Shaping a nanobody against a FimD/PapC C-terminal domain

The surface this nanobody covers is a stretch of beta strands and adjoining loops on a FimD/PapC C-terminal domain-containing protein from Chromobacterium. Leucine, threonine and small residues lie there among several arginines and a histidine. All structures and binding outcomes here come from computation, and none has been measured.

The target sequence is: MVPRRGAVVKAVFKARSGRRVQFSLRHRDGSAVPFGASVEDAAGRPLGIADPQGRTLLLLTQPQGLLAVKWSDGGCTARYKLPPAKPGRHYQRQTLACH

The starting nanobody is: QVQLVESGGGLVQAGGSLRLSCAASGNLGSLGLMGWYRQTPGSQRELVATIVVRGGRFAGNTNYVDSVKGRFTISGDNAKNTVYLQMSSLKPEDTAVYYCNLYAYNPRLDENEDYWGQGTQVTVSS

Modelled complex:
């Protein structure tokens, strides 16, 4: 019987790193989503809030997914797919259509 | 588990119309995008149109690729669990295999899943 490596503690760091992405969230007509709109993942977990220009800086653990964007009397949904990560770059910017 | 079944493809003259249907079996999910992609040989699948799914229902929010705006309309029928693509003013460049797609959140697995139909051929003759 071969003993197992007890490396549980340190493997967590390399398996769970997220990517910082600034999305510019735009309606179909090109206008920004409302200032203060909440941004959630598909499970409803909070990810961020839109600034006055419709931008939100998120930490994402998946290379693609869905965002639910909500404000007082409305909302929209966006699908994202991140390009390959660039070494040494701390965040990426992407414009995202929100429907 | 969702299965998607397309129908309505075929051969049509330029300027003509077709309506594609995609019936979904099972729950559409609490949040998703459903709609249509198309593919010509040697190319990647291209988004054509989507409609938002929210709370297992079509929410009415739609999106289109620029090349089909004003000619194609996507709609959903909640009673039939079916999405439609009404294609008008068809052009030879619309010739492709059209695939139904659902990209939706699965709460049991806590992940988003892609579902695809088998595809239906649309051929627009000049």
């Amino acid at each position: 019987m071969v003993p197992r490596r007890g490396a549980v503690v340190k493997a967590v760091f390399k398996a769970r790193s997220g990517r910082r992405v600034q999305f510019s969230l735009r309606h179909r007509d090109g206008s920004a989503v409302p200032f203060g709109a909440s941004v959630e993942d598909a499970a409803g977990r909070p990810l961020g809030i839109a600034d006055p220009q419709g931008r939100t800086l998120l930490l994402l653990t998946q290379p693609q997914g869905l965002l639910a964007v909500k404000w007082s009397d409305g909302g929209c949904t966006a699908r994202y797919k991140l390009p390959p990560a660039k070494p040494g770059r701390h965040y990426q910017r992407q414009t995202l259509a929100c429907h | 588990q969702v299965q998607l079944v397309e129908s309505g493809g075929g051969l049509v003259q330029a300027g003509g119309s077709l309506r594609l249907s995609c019936a979904a079996s099972g729950n559409l999910g609490s949040l998703g995008l459903m709609g249509w992609y198309r593919q010509t040989p040697g190319s990647q699948r291209e988004l054509v149109a989507t409609i938002v799914v929210r709370g297992g229902r079509f929410a009415g929010n739609t999106n289109y690729v620029d090349s089909v705006k004003g000619r194609f309309t996507i709609s959903g029928d909640n009673a039939k669990n079916t999405v439609y693509l009404q294609m008008s003013s068809l052009k030879p460049e619309d010739t492709a295999v059209y695939y139904c797609n659902l990209y939706a959140y699965n709460p049991r697995l806590d992940e988003n899943e892609d579902y695809w139909g088998q595809g239906t051929q649309v051929t627009v003759s000049s």

Residues are numbered sequentially along each chain, without an antibody numbering scheme. The binder meets the target through its three variable loops, CDR1 to CDR3, and some framework residues. Each trial changes the binder and is compared with the template, the best design so far.

In the Tyr103→Met variant, the binder's predicted hold on the target is weaker. The CDR3 tyrosine lies against the target's Gly65, Leu66 and Arg79 and hydrogen bonds to the Gly65 backbone. Methionine keeps that packing and reaches the target's Gln64, but loses the bond, and other contacts shift. A flexible chain may be a poor substitute for a flat ring here.

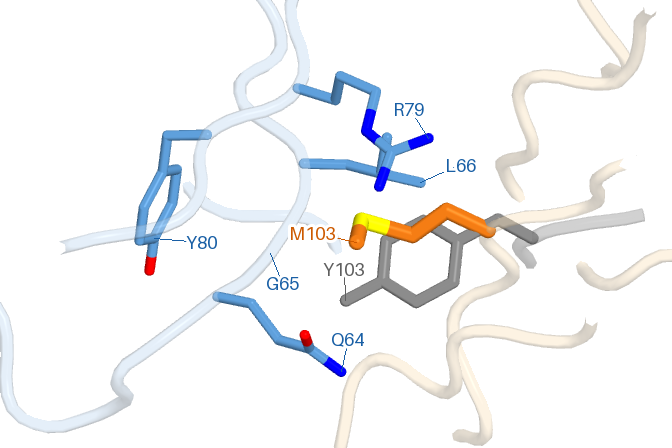
Tyr103→Met beside the target's Gln64, Gly65, Leu66 and Arg79, with the old side chain gray, the new one orange and target residues blue. In every panel, a dashed line is a polar contact in that particular model; the text goes by what most predictions agree on, which may be fewer bonds.

The Leu33→Ile variant shows better predicted binding. This CDR1 residue keeps its contacts with the target's Leu66 and Arg79 and adds Thr77. Isoleucine is as large and nonpolar as leucine but branches nearer the backbone, which seems to fit these strands better. Ile33 enters the template.

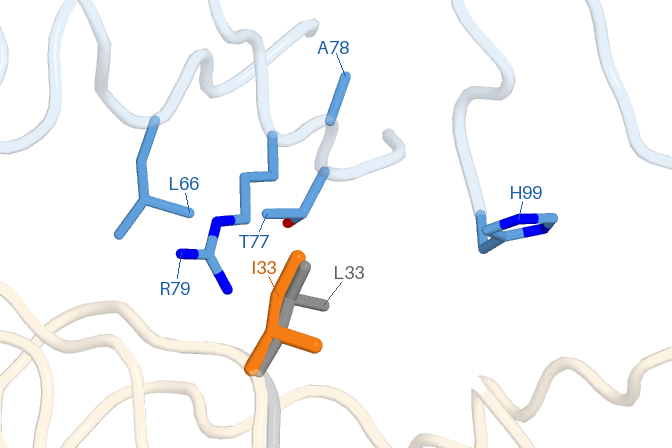
Leu33→Ile with the target's Leu66, Thr77 and Arg79.

Tested together, Tyr105→Glu and Asp110→Tyr should come out far behind the template. In CDR3, Tyr105 rests on the target's Ala42 and Ala43, and Asp110 forms a salt bridge with its Arg45. The variant yields no reliable model of the complex. Putting a charge against alanines and removing the arginine's partner could each be costly, and this trial cannot separate them.

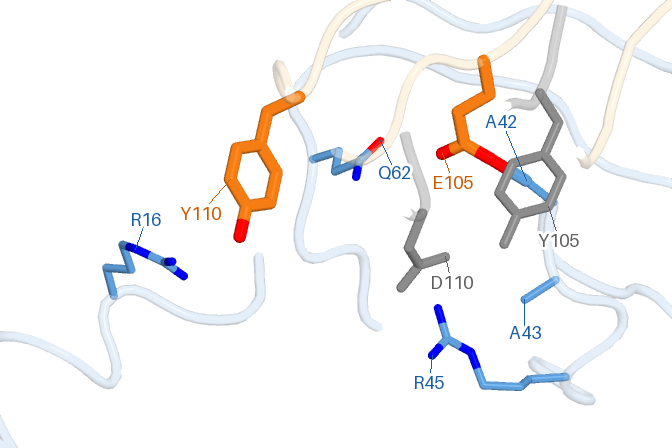
Tyr105→Glu and Asp110→Tyr near the target's Ala42, Ala43 and Arg45.

With Asn112→Val, the binder's modelled hold is much weaker. The CDR3 asparagine lies against the target's Leu66, and with valine the binder cannot be placed with confidence. A nonpolar group would seem a natural neighbor for leucine, so the contacts do not explain this result.

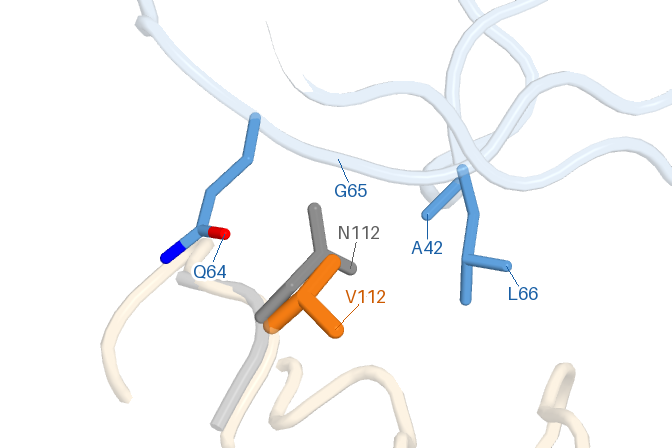
Asn112→Val beside the target's Gln64, Gly65 and Leu66.

The Thr50→Val variant shows improved binding in the prediction. Thr50, in CDR2, has no consistent contact with the target, whereas valine packs against the target's His99. The binder's Val52 now meets that histidine too, and its Asn63 meets the target's Arg28, although its Leu31 leaves the target's Leu66. Exchanging a hydroxyl for a methyl probably gives the histidine ring a better nonpolar surface to rest on. Val50 joins Ile33 in the template.

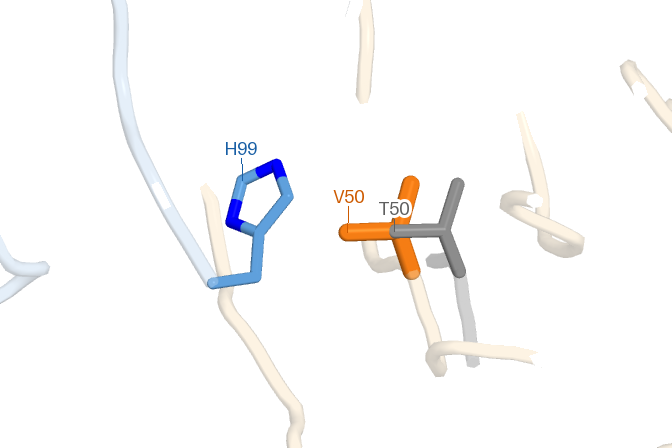
Thr50→Val with the target's His99.

A variant with Ile33→Gln and Asn112→Tyr is expected to fall far behind the template. Ile33 lies across the target's Leu66, Thr77, Ala78 and Arg79, while Asn112 only grazes the area around Leu66. No trustworthy binding pose emerges. Polarity at the first position or bulk at the second may be responsible.

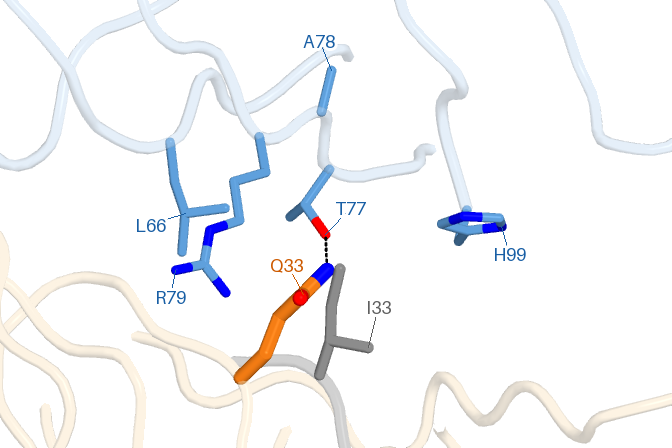
Ile33→Gln among the target's Leu66, Thr77, Ala78 and Arg79.

In the Ile33→Glu variant, the computed hold is weaker. Glutamate still touches the target's Leu66 and hydrogen bonds to its His99, but gives up Thr77, Ala78 and Arg79. The binder's Val50 and Val52 also lose the histidine, and its Lys69 comes near the like-charged Arg28 of the target. The new bond apparently does not repay the lost packing.

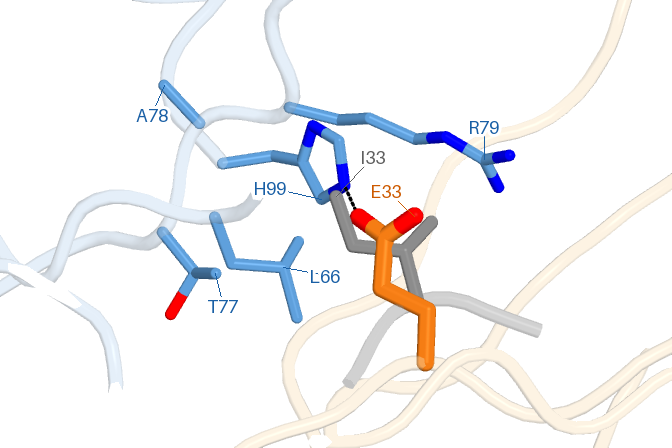
Ile33→Glu with the target's Leu66, Thr77, Arg79 and His99.

The Tyr103→Trp variant shows much poorer predicted binding. Tryptophan touches the same target residues as tyrosine and retains a hydrogen bond to the Gly65 backbone. Farther away, the binder's Thr62 loses a backbone bond to the target's Arg28. The larger ring may nudge the binder out of position, but the contacts hardly account for so large a drop.

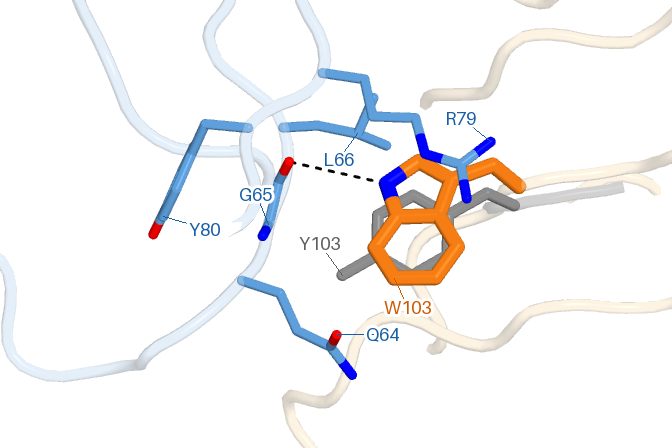
Tyr103→Trp against the target's Gln64, Gly65, Leu66 and Arg79.

If Tyr103→Phe and Tyr105→Phe are tested together, they should come out about level with the template, which stays as it is. Both rings keep their packing, although the bond from position 103 to the target's Gly65 disappears. The hydroxyls therefore seem dispensable. Read alongside methionine and tryptophan, this suggests that position 103 depends mainly on a ring of suitable size.

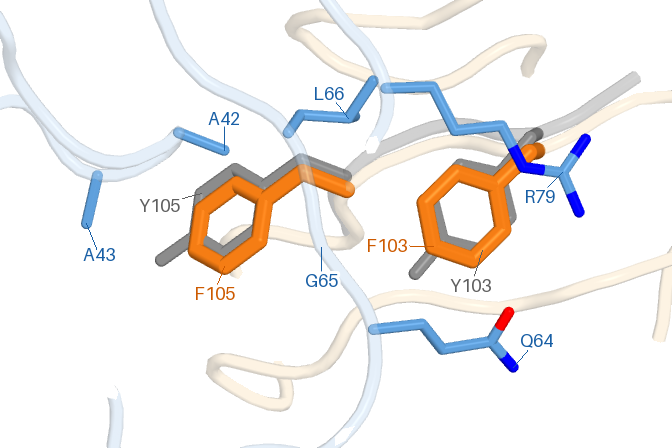
Tyr103→Phe and Tyr105→Phe with the target's Ala42, Ala43, Gly65, Leu66 and Arg79.

With Glu111→Gln and Asn112→Val, the binder's predicted hold is stronger. In CDR3, Gln111 brushes the target's Gln62, where glutamate had no lasting contact, and Val112 settles against its Gln64, Gly65 and Leu66. The binder's Tyr37 gains a hydrogen bond to the target's Arg79, and its Tyr64 takes over from Thr62 in bonding through the backbone to the target's Arg28. Val112 alone fared very poorly, but that was before Val50 arrived, so its effect appears to depend on context and neither change can take sole credit. Both enter the template.

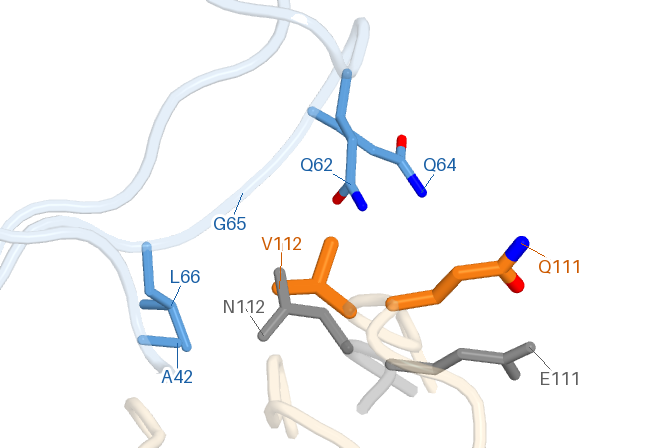
Glu111→Gln and Asn112→Val near the target's Gln62, Gln64, Gly65 and Leu66.

The Tyr105→Gly variant shows far poorer modelled binding. The ring that covered the target's Ala42 and Ala43 is gone, and glycine makes only glancing contact. The binder's Asp110 also loses a backbone bond to the target's Gln62 and approaches the like-charged Asp41 of the target. The ring probably both supplies packing and steadies the loop.

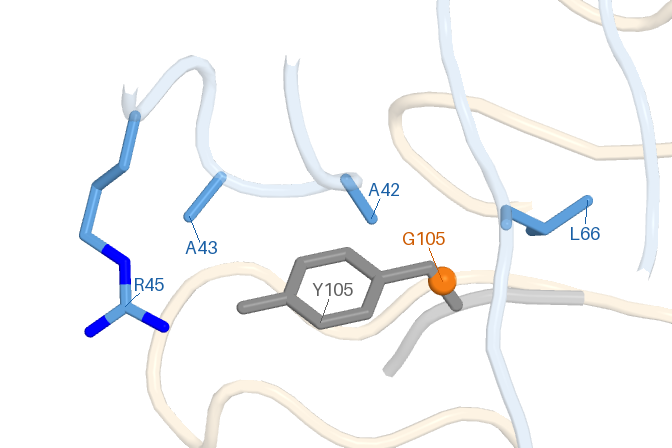
Tyr105→Gly beside the target's Ala42, Ala43 and Arg45.

Asp114→Tyr should leave the design far behind the template. This CDR3 aspartate forms a salt bridge with the target's Arg79, and without it no dependable pose is found. Tyrosine removes the charge and adds bulk, either of which could matter.

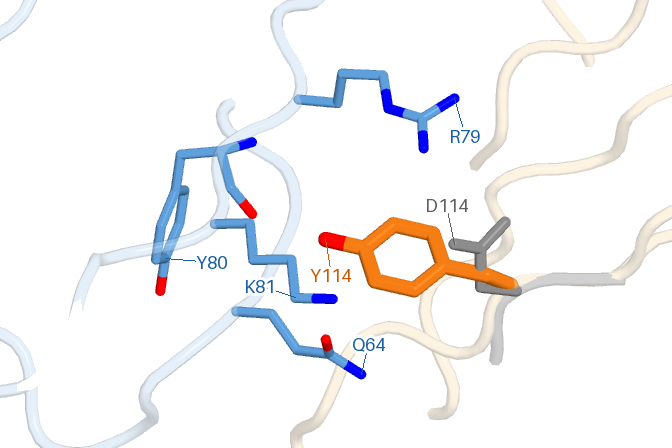
Asp114→Tyr laid onto the template's pose, near the target's Gln64, Arg79, Tyr80 and Lys81.

In the Ile33→Gly variant, the expected hold is much weaker. Isoleucine by now spans the target's Leu66, Thr77, Ala78, Arg79 and His99, and the glycine variant has no convincing placement. Removing the side chain presumably leaves a hollow in the middle of the interface and loosens CDR1.

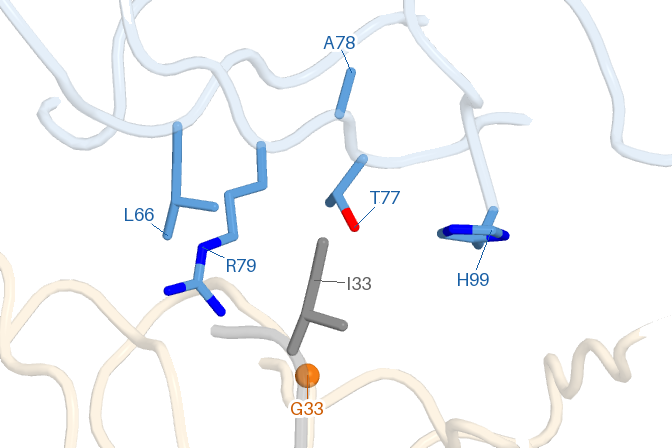
Ile33→Gly among the target's Leu66, Thr77, Ala78, Arg79 and His99.

The Asp114→Asn variant shows much poorer computed binding. Asparagine is nearly the same size as aspartate but cannot form a salt bridge with the target's Arg79, and the model settles on no clear pose. Since tyrosine also does badly here, the negative charge is the likely requirement.

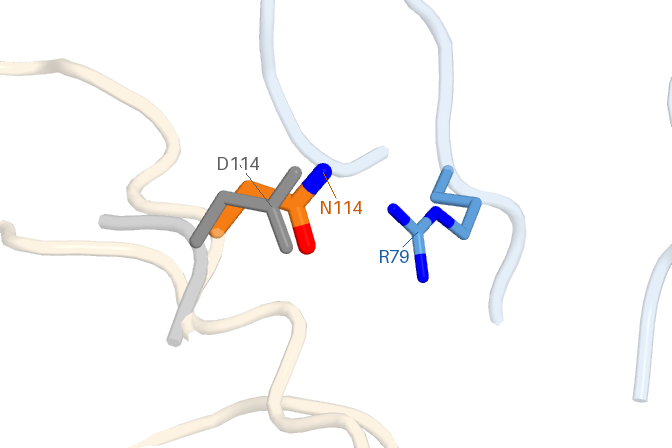
Asp114→Asn laid onto the template's pose, facing the target's Arg79.

If Leu31→Ile and Ile33→Tyr are combined, the design should come out well behind the template. Leu31, in CDR1, nestles against the target's Ala42, Leu66 and Thr77, with Ile33 on the strands alongside. The altered binder cannot be positioned reliably. Different branching at 31 or a large ring at 33 could spoil this close fit.

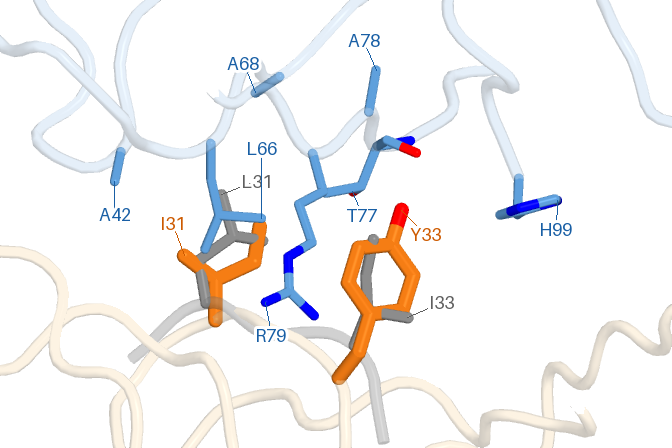
Leu31→Ile and Ile33→Tyr with the target's Ala42, Leu66, Thr77 and Arg79.

With Gly32→Pro and Val112→Ala, the predicted hold is far weaker. The binder's Gly32 only skims the target's Leu66, while Val112 covers the target's Gln64, Gly65 and Leu66. No credible complex results. Proline may distort the CDR1 backbone and alanine offers less surface, but their effects cannot be told apart.

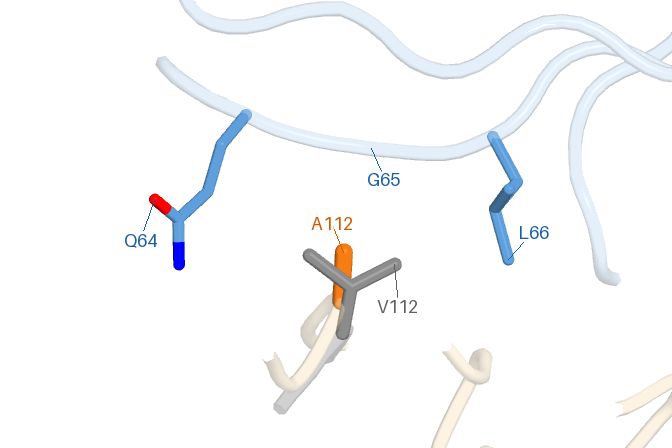
Val112→Ala laid onto the template's pose, beside the target's Gln64, Gly65 and Leu66.

The Val112→Ser variant shows essentially unchanged predicted binding, and the template keeps valine. Serine retains only the contact with the target's Leu66, and the binder's Tyr37 and Asn101 lose hydrogen bonds to the target's Arg79. These contacts seem to be expendable. Tolerance of so small a residue also hints that proline was the greater problem in the previous trial.

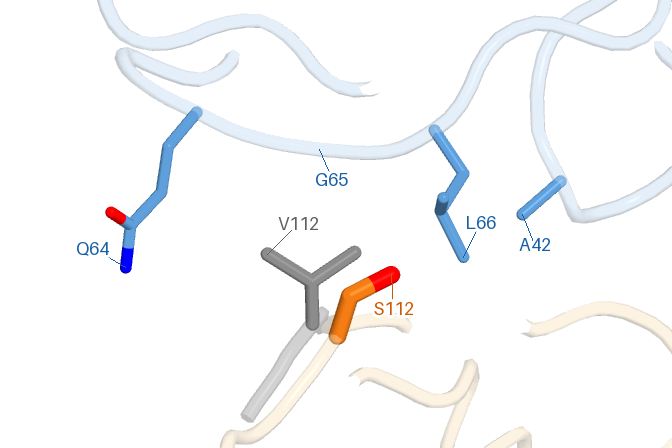
Val112→Ser near the target's Gln64, Gly65 and Leu66.

Together, Leu31→Tyr and Tyr105→Phe are expected to land far behind the template. Both original residues touch the target's Ala42, and the variant gives no pose that can be trusted. Phe105 was tolerated in an earlier pairing, so suspicion falls on Tyr31, which may be too bulky for the space by the target's Leu66 and Thr77.

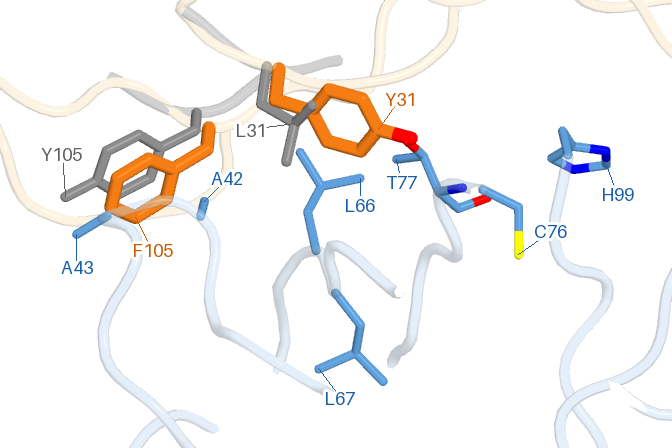
Leu31→Tyr and Tyr105→Phe laid onto the template's pose, with the target's Ala42, Ala43, Leu66 and Thr77.

The best design overall carries Leu33→Ile, Thr50→Val, Glu111→Gln and Asn112→Val. It is predicted to bind far better than the starting nanobody, and its interface is modelled with confidence.

Its sequence is: QVQLVESGGGLVQAGGSLRLSCAASGNLGSLGIMGWYRQTPGSQRELVAVIVVRGGRFAGNTNYVDSVKGRFTISGDNAKNTVYLQMSSLKPEDTAVYYCNLYAYNPRLDQVEDYWGQGTQVTVSS

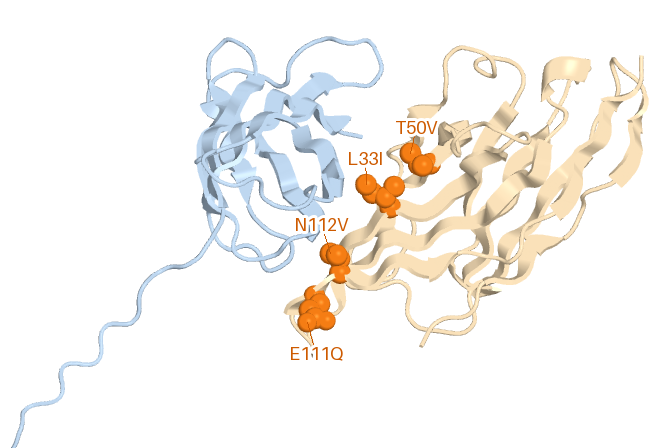
The whole final complex, with the target pale blue, the binder pale orange and the side chains that differ from the start as orange spheres.

The predictions favor a binder that covers the target's Leu66, Thr77 and His99 with medium-sized nonpolar side chains: leucine at binder position 31, isoleucine at 33, and valine at 50 and 52. They favor tyrosine or phenylalanine at 103, over the target's Gly65 and Leu66, and at 105, over its Ala42 and Ala43. Binder position 114 needs a negative charge facing the target's Arg79. Asp110 pairs similarly with the target's Arg45, though it is never changed alone. With Gln111 in place, position 112 accepts valine or serine.

The same predictions argue against glycine at 33 or 105, glutamate at 33, methionine or tryptophan at 103, and a neutral residue at 114. Large rings at 31 or 33 and proline at 32 also look risky, although that evidence comes only from paired changes.